The starting design was a helical minibinder of 66 residues, directed against a bacterial DUF4143 domain-containing protein. It could not be placed on the target with any confidence, so none of its residues had contacts that could be trusted. All structures and effects on binding described here were computed predictions, not measurements.

Target sequence: MEWLQNAGIVNVCYGLENLELPLKGNYDPKQYKLYYKDIGLLIASLDREAQDDLRSNNNLGTYKGALYENIVGDMLVKQGYDLYFYRQDKLSIEMDFFVRNADSLIPVEVKANNSVSPSLNKLVKPDNKYSDIRFGIKLCAANIGFNGSILTLPYFTTFMLRRFLKERVMG

Starting binder sequence: MIDFLKLFLETVKNGFDEEKGFEYFMDFYRQYKEGNLISDEQVEKVEELFEEAKKDPEAFKAKYRQ

Backbone model:
């Protein structure tokens, strides 16, 4: 794992144990996901059936989701984020990424379409247990939206996410 | 090269076309990785549109509907 990261082939995303700041104090180094820095490598790693489906635009929802998640992860790393995720089966919470700004822990979910996000809803509800979480971000195939708790953004806006979340303090 | 502001405005005006949006996102990401920078002016304009949309989503959508 470490040599793949050092060779510049993958980005590593670590699982959070606790949903609170600081991120580096709350992750488990044994719980991780790997993302490719090059989506060509991701596509090449798929079996032949999946590659053919992507080329012919068949069954795209499943494959696009994996591609979008990998690309979002890489765009976050290129903005200087370390990648963290969270999965807690007992709570039925699964969240693709977490990032932070000065005072907030921010869940970021990548969805194939603009469907309901039960995990985000649980994390951002007004009486939640997560005092560092103030709002969440849903990256999907949708127009811009905001319901007071969840900011919905098109995938391609990911490249400016750090700038938006810093409120221009860090540049 | 994809003009980020144009892509953003087309998405706001016409909604996100899932298939064309996928193609646009893939091309945008390729250019982004190649170091093709998006101008600060375009980013500032998009941030202004974000704040407008956040303040009054229905007025924002009506303004950009045909």
């Amino acid at each position: 794992m470490e040599w793949l990261q050092n060779a510049g082939i993958v980005n590593v995303c670590y699982g959070l144990e606790n949903l609170e700041l600081p991120l580096k104090g709350n992750y488990d180094p044994k719980q991780y996901k790997l993302y490719y820095k090059d989506i060509g490598l991701l596509i090449a790693s798929l079996d032949r059936e999946a590659q053919d489906d992507l080329r012919s635009n068949n069954n795209l929802g499943t494959y696009k989701g994996a591609l979008y998640e990998n690309i979002v992860g890489d765009m976050l790393v290129k903005q200087g984020y370390d990648l963290y995720f969270y999965r807690q089966d007992k709570l039925s919470i699964e969240m693709d990424f977490f990032v932070r700004n000065a005072d907030s822990l921010i869940p970021v979910e990548v969805k194939a379409n603009n469907s309901v996000s039960p995990s985000l809803n649980k994390l951002v509800k007004p009486d939640n247990k997560y005092s560092d979480i103030r709002f969440g971000i849903k990256l999907c195939a949708a127009n811009i939206g905001f319901n007071g708790s969840i900011l919905t953004l098109p995938y391609f806006t990911t490249f400016m996410l750090r700038r938006f979340l810093k409120e221009r303090v860090m540049g | 090269m994809i003009d980020f502001l144009k892509l953003f405005l087309e998405t706001v005006k016409n909604g996100f076309d899932e298939e064309k949006g996928f193609e646009y996102f893939m091309d945008f990401y390729r250019q982004y990785k190649e170091g093709n920078l998006i101008s600060d002016e375009q980013v500032e304009k998009v941030e202004e549109l974000f704040e407008e949309a956040k303040k009054d989503p229905e007025a924002f959508k009506a303004k950009y509907r045909q």

The first variant combined E19Q and Y29M in the binder's helix 2 with V43W in helix 3. It was predicted to bind more weakly than the starting design, which remained the reference, meaning the best design so far and the parent of the next variant. With no reliable placement, the loss could not be traced to any one mutation.

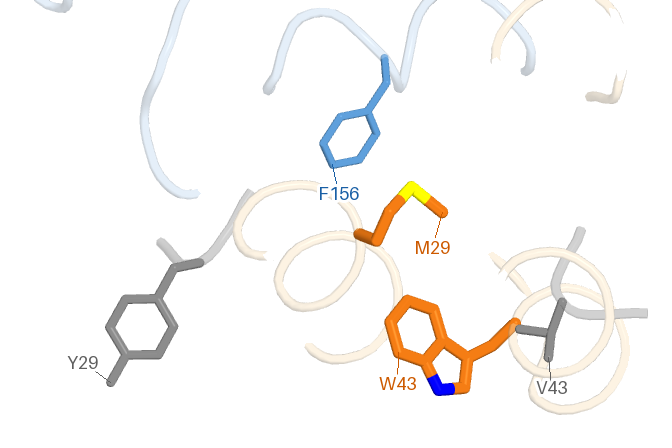
Y29M and V43W near target F156, with the old binder overlaid on the new pose, old side chains in gray, new ones in orange and target residues in blue. Throughout, dashed lines are the polar contacts of just the one model drawn; the text counts only contacts that most of the models share.

F50L replaced an aromatic ring in helix 3 with a smaller aliphatic side chain. Against the reference, the prediction came out worse. The binder's position remained uncertain, leaving no contacts to explain why.

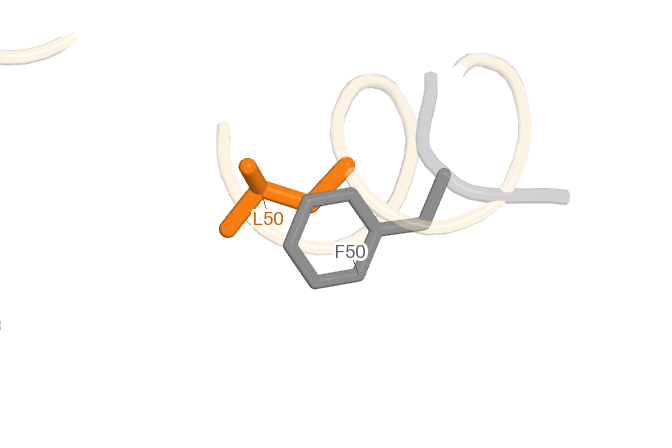
F50L, with no target residue close enough to draw.

F22Y added a hydroxyl to a ring in helix 2. This binder was expected to bind more weakly than the reference. The modest increase in polarity did not settle it on the target.

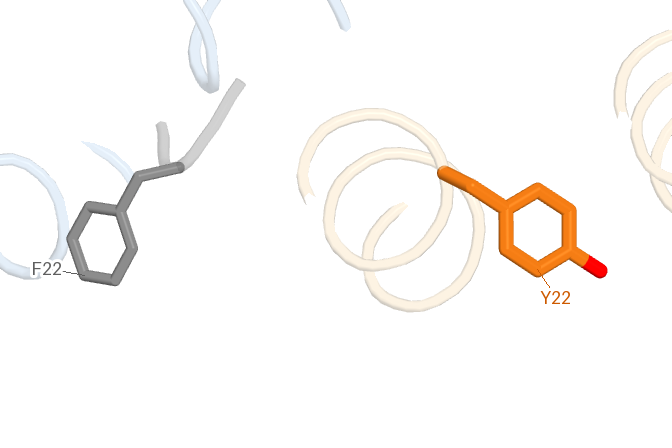
F22Y, with no target residue in range.

Y29L exchanged a helix 2 tyrosine for leucine. In the model, this hindered binding. The ring or its hydroxyl may have been useful, although no dependable structure showed how.

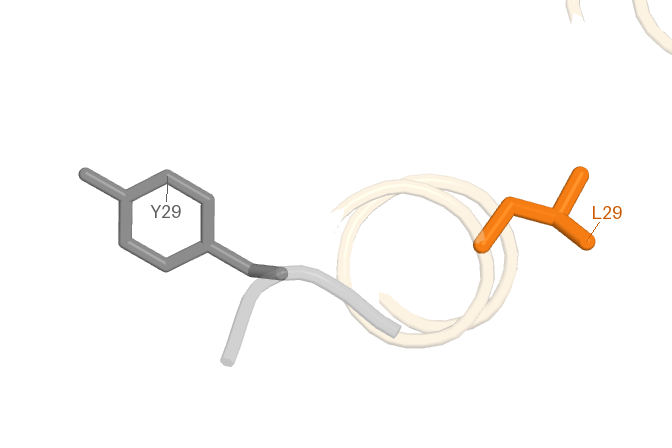
Y29L, with no target residue near enough to show.

E47N shortened a side chain in helix 3 and removed its negative charge. This form was predicted to perform on a par with the reference and was not kept. Its placement was still unresolved, and the charge seemed to matter little in this background.

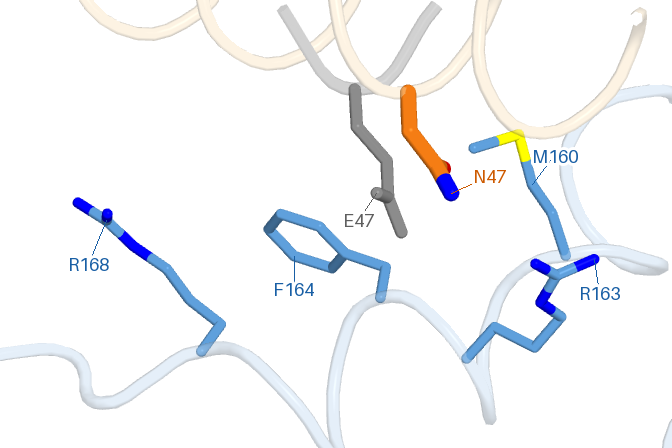
E47N with target M160, R163, F164 and R168.

F16W enlarged an aromatic residue in the loop between the first two helices. The variant was predicted to show weaker binding than the reference. Again, there was no trustworthy interface from which to read a cause.

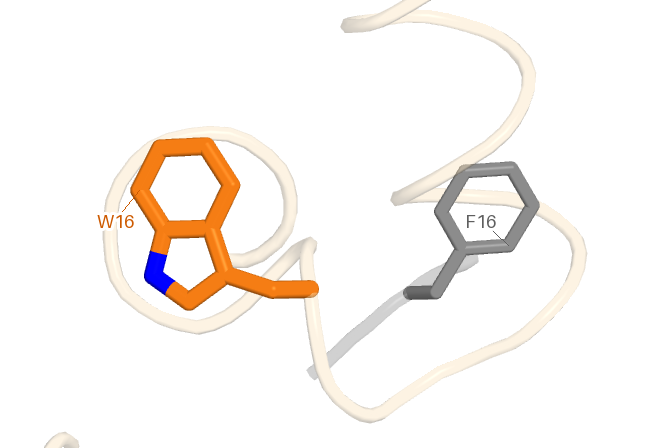
F16W, with no target residue close enough to appear.

T11L in helix 1 came together with F25M and F28L in helix 2. The computed result was worse than the reference, and the binder remained unplaced. Losing two aromatic rings was a plausible cost, but it could not be separated from the threonine replacement.

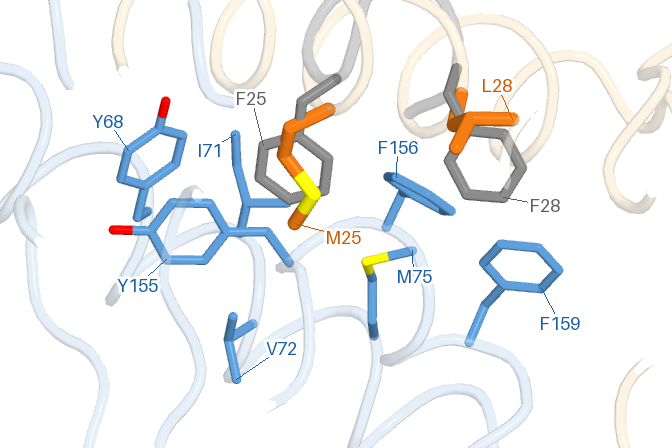
F25M and F28L with target Y68, I71, M75, Y155, F156 and F159.

V12A in helix 1, with F25V and Y29L in helix 2, made three side chains smaller. This binder was modelled as binding more weakly than the reference. It had no settled position either, and may simply have given up too much nonpolar surface.

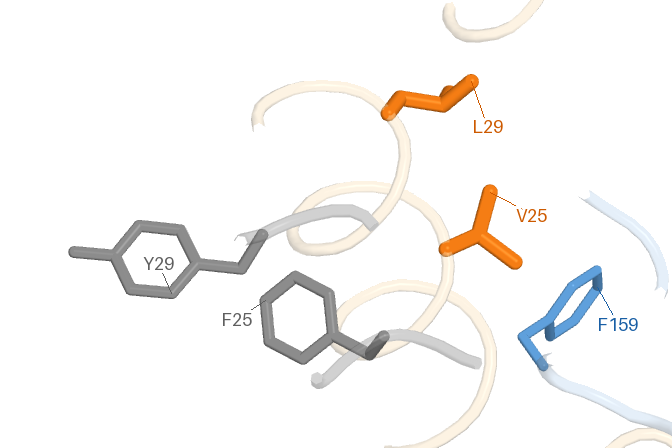
F25V and Y29L near target F159, with the old binder overlaid on the new pose.

F22K put a flexible, positively charged side chain in place of a helix 2 phenylalanine. It was predicted to help binding, and the variant became the reference. The binder now took up a definite position, with K22 lying against target Y68 and hydrogen bonding to the backbone of target A112. Lysine offers a hydrocarbon stem for packing and a mobile amine for a backbone carbonyl. Phenylalanine lacks such a donor, and tyrosine presumably held its own too rigidly to serve.

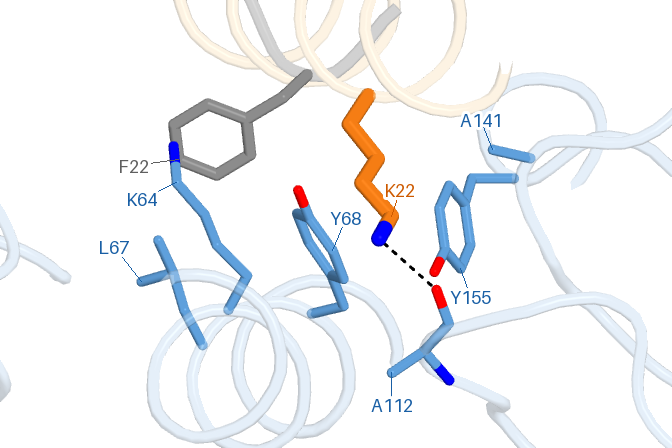
F22K with target K64, L67, Y68, A112, A141 and Y155.

E18R reversed the charge of a helix 2 residue that rested against target N113. This form performed worse than the reference in the prediction. The binder lost its defined position, suggesting that a longer, positive side chain was poorly tolerated beside this polar target loop.

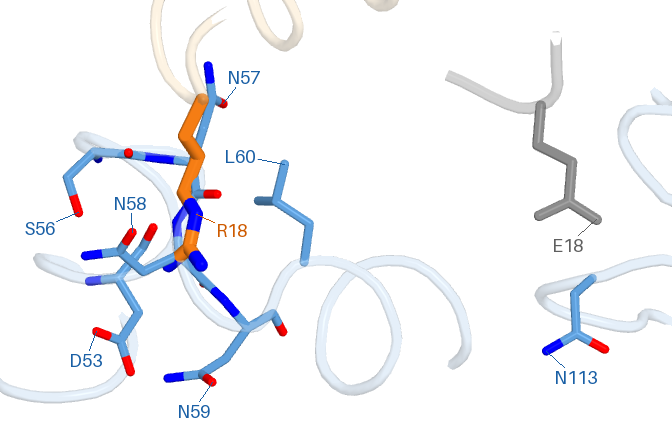
E18R overlaid on the earlier pose, with target D53, S56, N57, N58, N59, L60 and N113.

The next variant combined I38P, in the loop before helix 3, with E47M and A53L in that helix. Binder I38 had touched target F159, while E47 had packed against target M160 and R163 and formed a salt bridge with the latter. Binder A53 had contacted target F164 and shared a backbone hydrogen bond with target M170. The variant was predicted to bind more strongly and became the reference, carrying all three mutations forward.

The binder shifted on the target. P38 stayed against F159, M47 gave up the salt bridge but kept both neighbours and added F164, and L53 moved to target I144 and G145. In helix 1, F4 gained target M160 and F8 gained target I144 and T157. Meanwhile K22 lost its hydrogen bond, and binder L49 and K54 left target I144 and V169, respectively. Broader nonpolar packing probably outweighed these losses, though no single mutation could be credited.

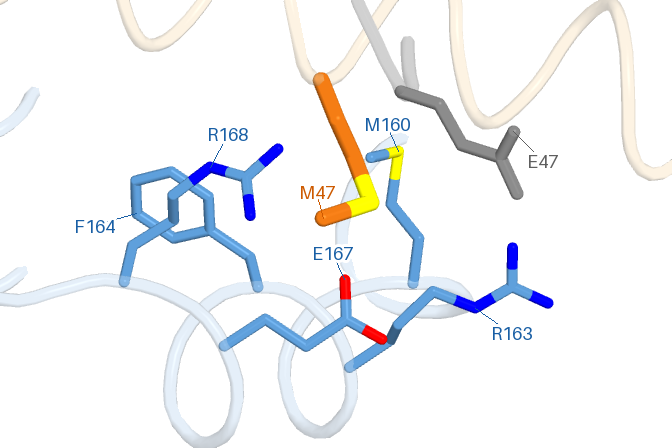
E47M with target M160, R163, F164, E167 and R168.

F4Y, M26S and Y29N made three interface positions more polar. In helix 1, F4 had lain against target F156, F159 and M160. In helix 2, M26 had touched target L67, Y68 and I71, while Y29 had contacted target I39, I71 and M75 and hydrogen bonded to D74. The prediction was far worse than for the reference, and the binder could no longer be placed reliably. These largely hydrophobic surfaces probably offered little compensation for burying polar groups, although each mutation's share was unknown.

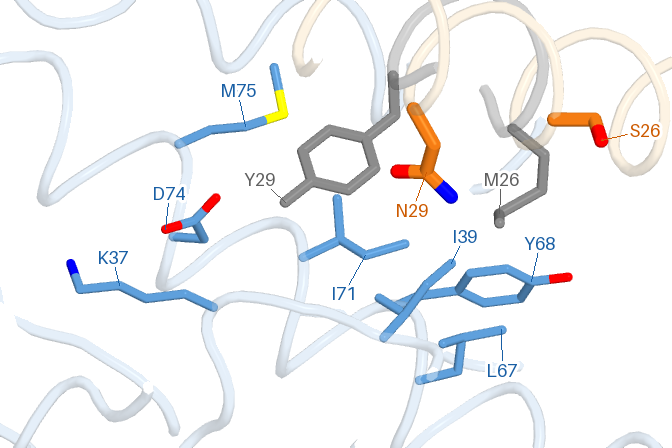
Y29N and M26S overlaid on the earlier pose, with target I39, L67, Y68, I71, D74 and M75.

D40Q altered a helix 3 aspartate that only grazed target R163. This binder was expected to bind about as strongly as the reference, so D40 stayed. Glutamine made a hydrogen bond to R163, and binder K33 was no longer near the like charge of target K78. The new bond may merely have replaced the aspartate's electrostatic attraction.

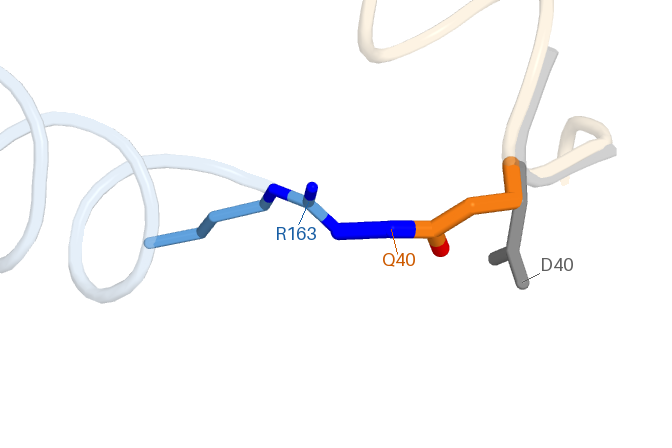
D40Q beside target R163.

Y32W enlarged a helix 2 residue that sat against target M75, K78 and F159. The mutation was essentially neutral for modelled binding and was not retained. Tryptophan met the same partners, suggesting that the site had room for a larger ring but little to offer it.

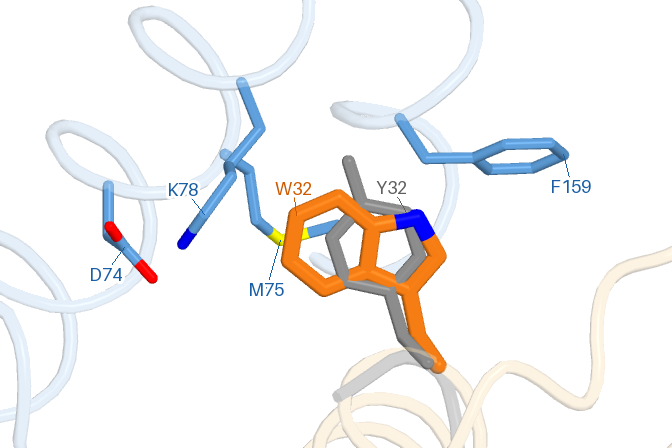
Y32W with target D74, M75, K78 and F159.

F50I changed a helix 3 phenylalanine that contacted target L153, T157, M160 and F164. This form was predicted to perform far better and became the reference. I50 kept L153 and F164, left T157 and M160, and reached target L151, while binder Y24 gained target F156. Binder K33 also parted from target K78, but that had happened with D40Q without benefit.

The compact, beta-branched side chain probably fitted better between the target's strand and helix. Smaller size alone was not a sufficient explanation, since F50L had fared worse in the starting design. Either the branching or the intervening mutations could have made the difference.

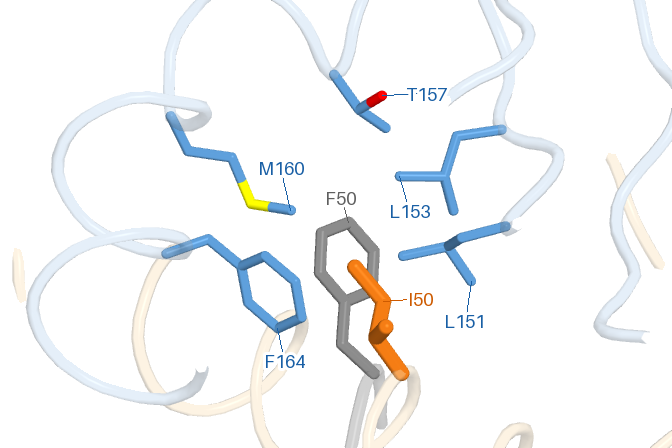
F50I with target L151, L153, T157, M160 and F164.

K54L removed the charge from a helix 3 residue that leaned on target F146. The variant was predicted to show stronger binding and became the reference. L54 kept F146 and added target L151, its neighbour L53 gained both, and binder V12 reached target I144. Elsewhere, binder M26 lost target L67, and Y29 lost its contact with target M75 and its hydrogen bond to D74. Leucine likely suited this nonpolar strand surface better than lysine, whose amine needs to stay solvated.

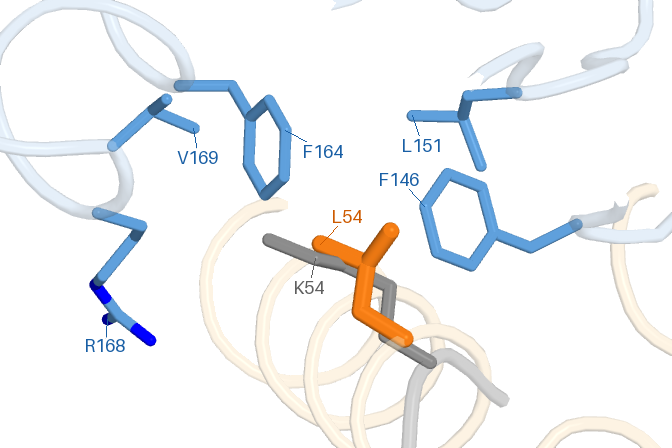
K54L with target F146, L151, F164, R168 and V169.

That variant was the best of the series, carrying F22K, I38P, E47M, F50I, A53L and K54L. It had a confidently modelled interface and was predicted to bind far better than the starting design.

Final binder sequence: MIDFLKLFLETVKNGFDEEKGKEYFMDFYRQYKEGNLPSDEQVEKVMELIEELLKDPEAFKAKYRQ

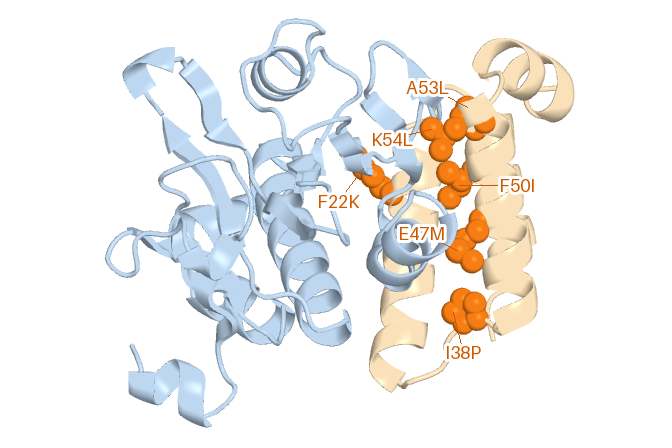
The final complex, with the target in pale blue, the binder in pale orange and side chains that differ from the start as orange spheres.

Overall, the predictions favored a broad hydrophobic face with polar residues at its edges. Binder F4, F8, F25 and F28 gathered around target F156, while M26, Y29 and Y32 extended the cover over target I71 and M75. Helix 3 was best served by aliphatic side chains: isoleucine at 50 against target L151, L153 and F164, and leucine at 54 against F146 and L151. Binder M47 and L53 fitted the same pattern, but were tested only together with P38.

At the edges, the predictions preferred lysine to an aromatic ring at binder position 22, beside target Y68, and glutamate to arginine at 18, beside target N113 and N114. Binder D40 and E44 paired with target R163, and E51 with R168, although glutamine did about as well at 40. Extra bulk at 32 brought no predicted gain. The changes to avoid were charge reversal at 18 and combinations that made the hydrophobic face of helices 1 and 2 smaller or more polar, including all those tried that removed Y29.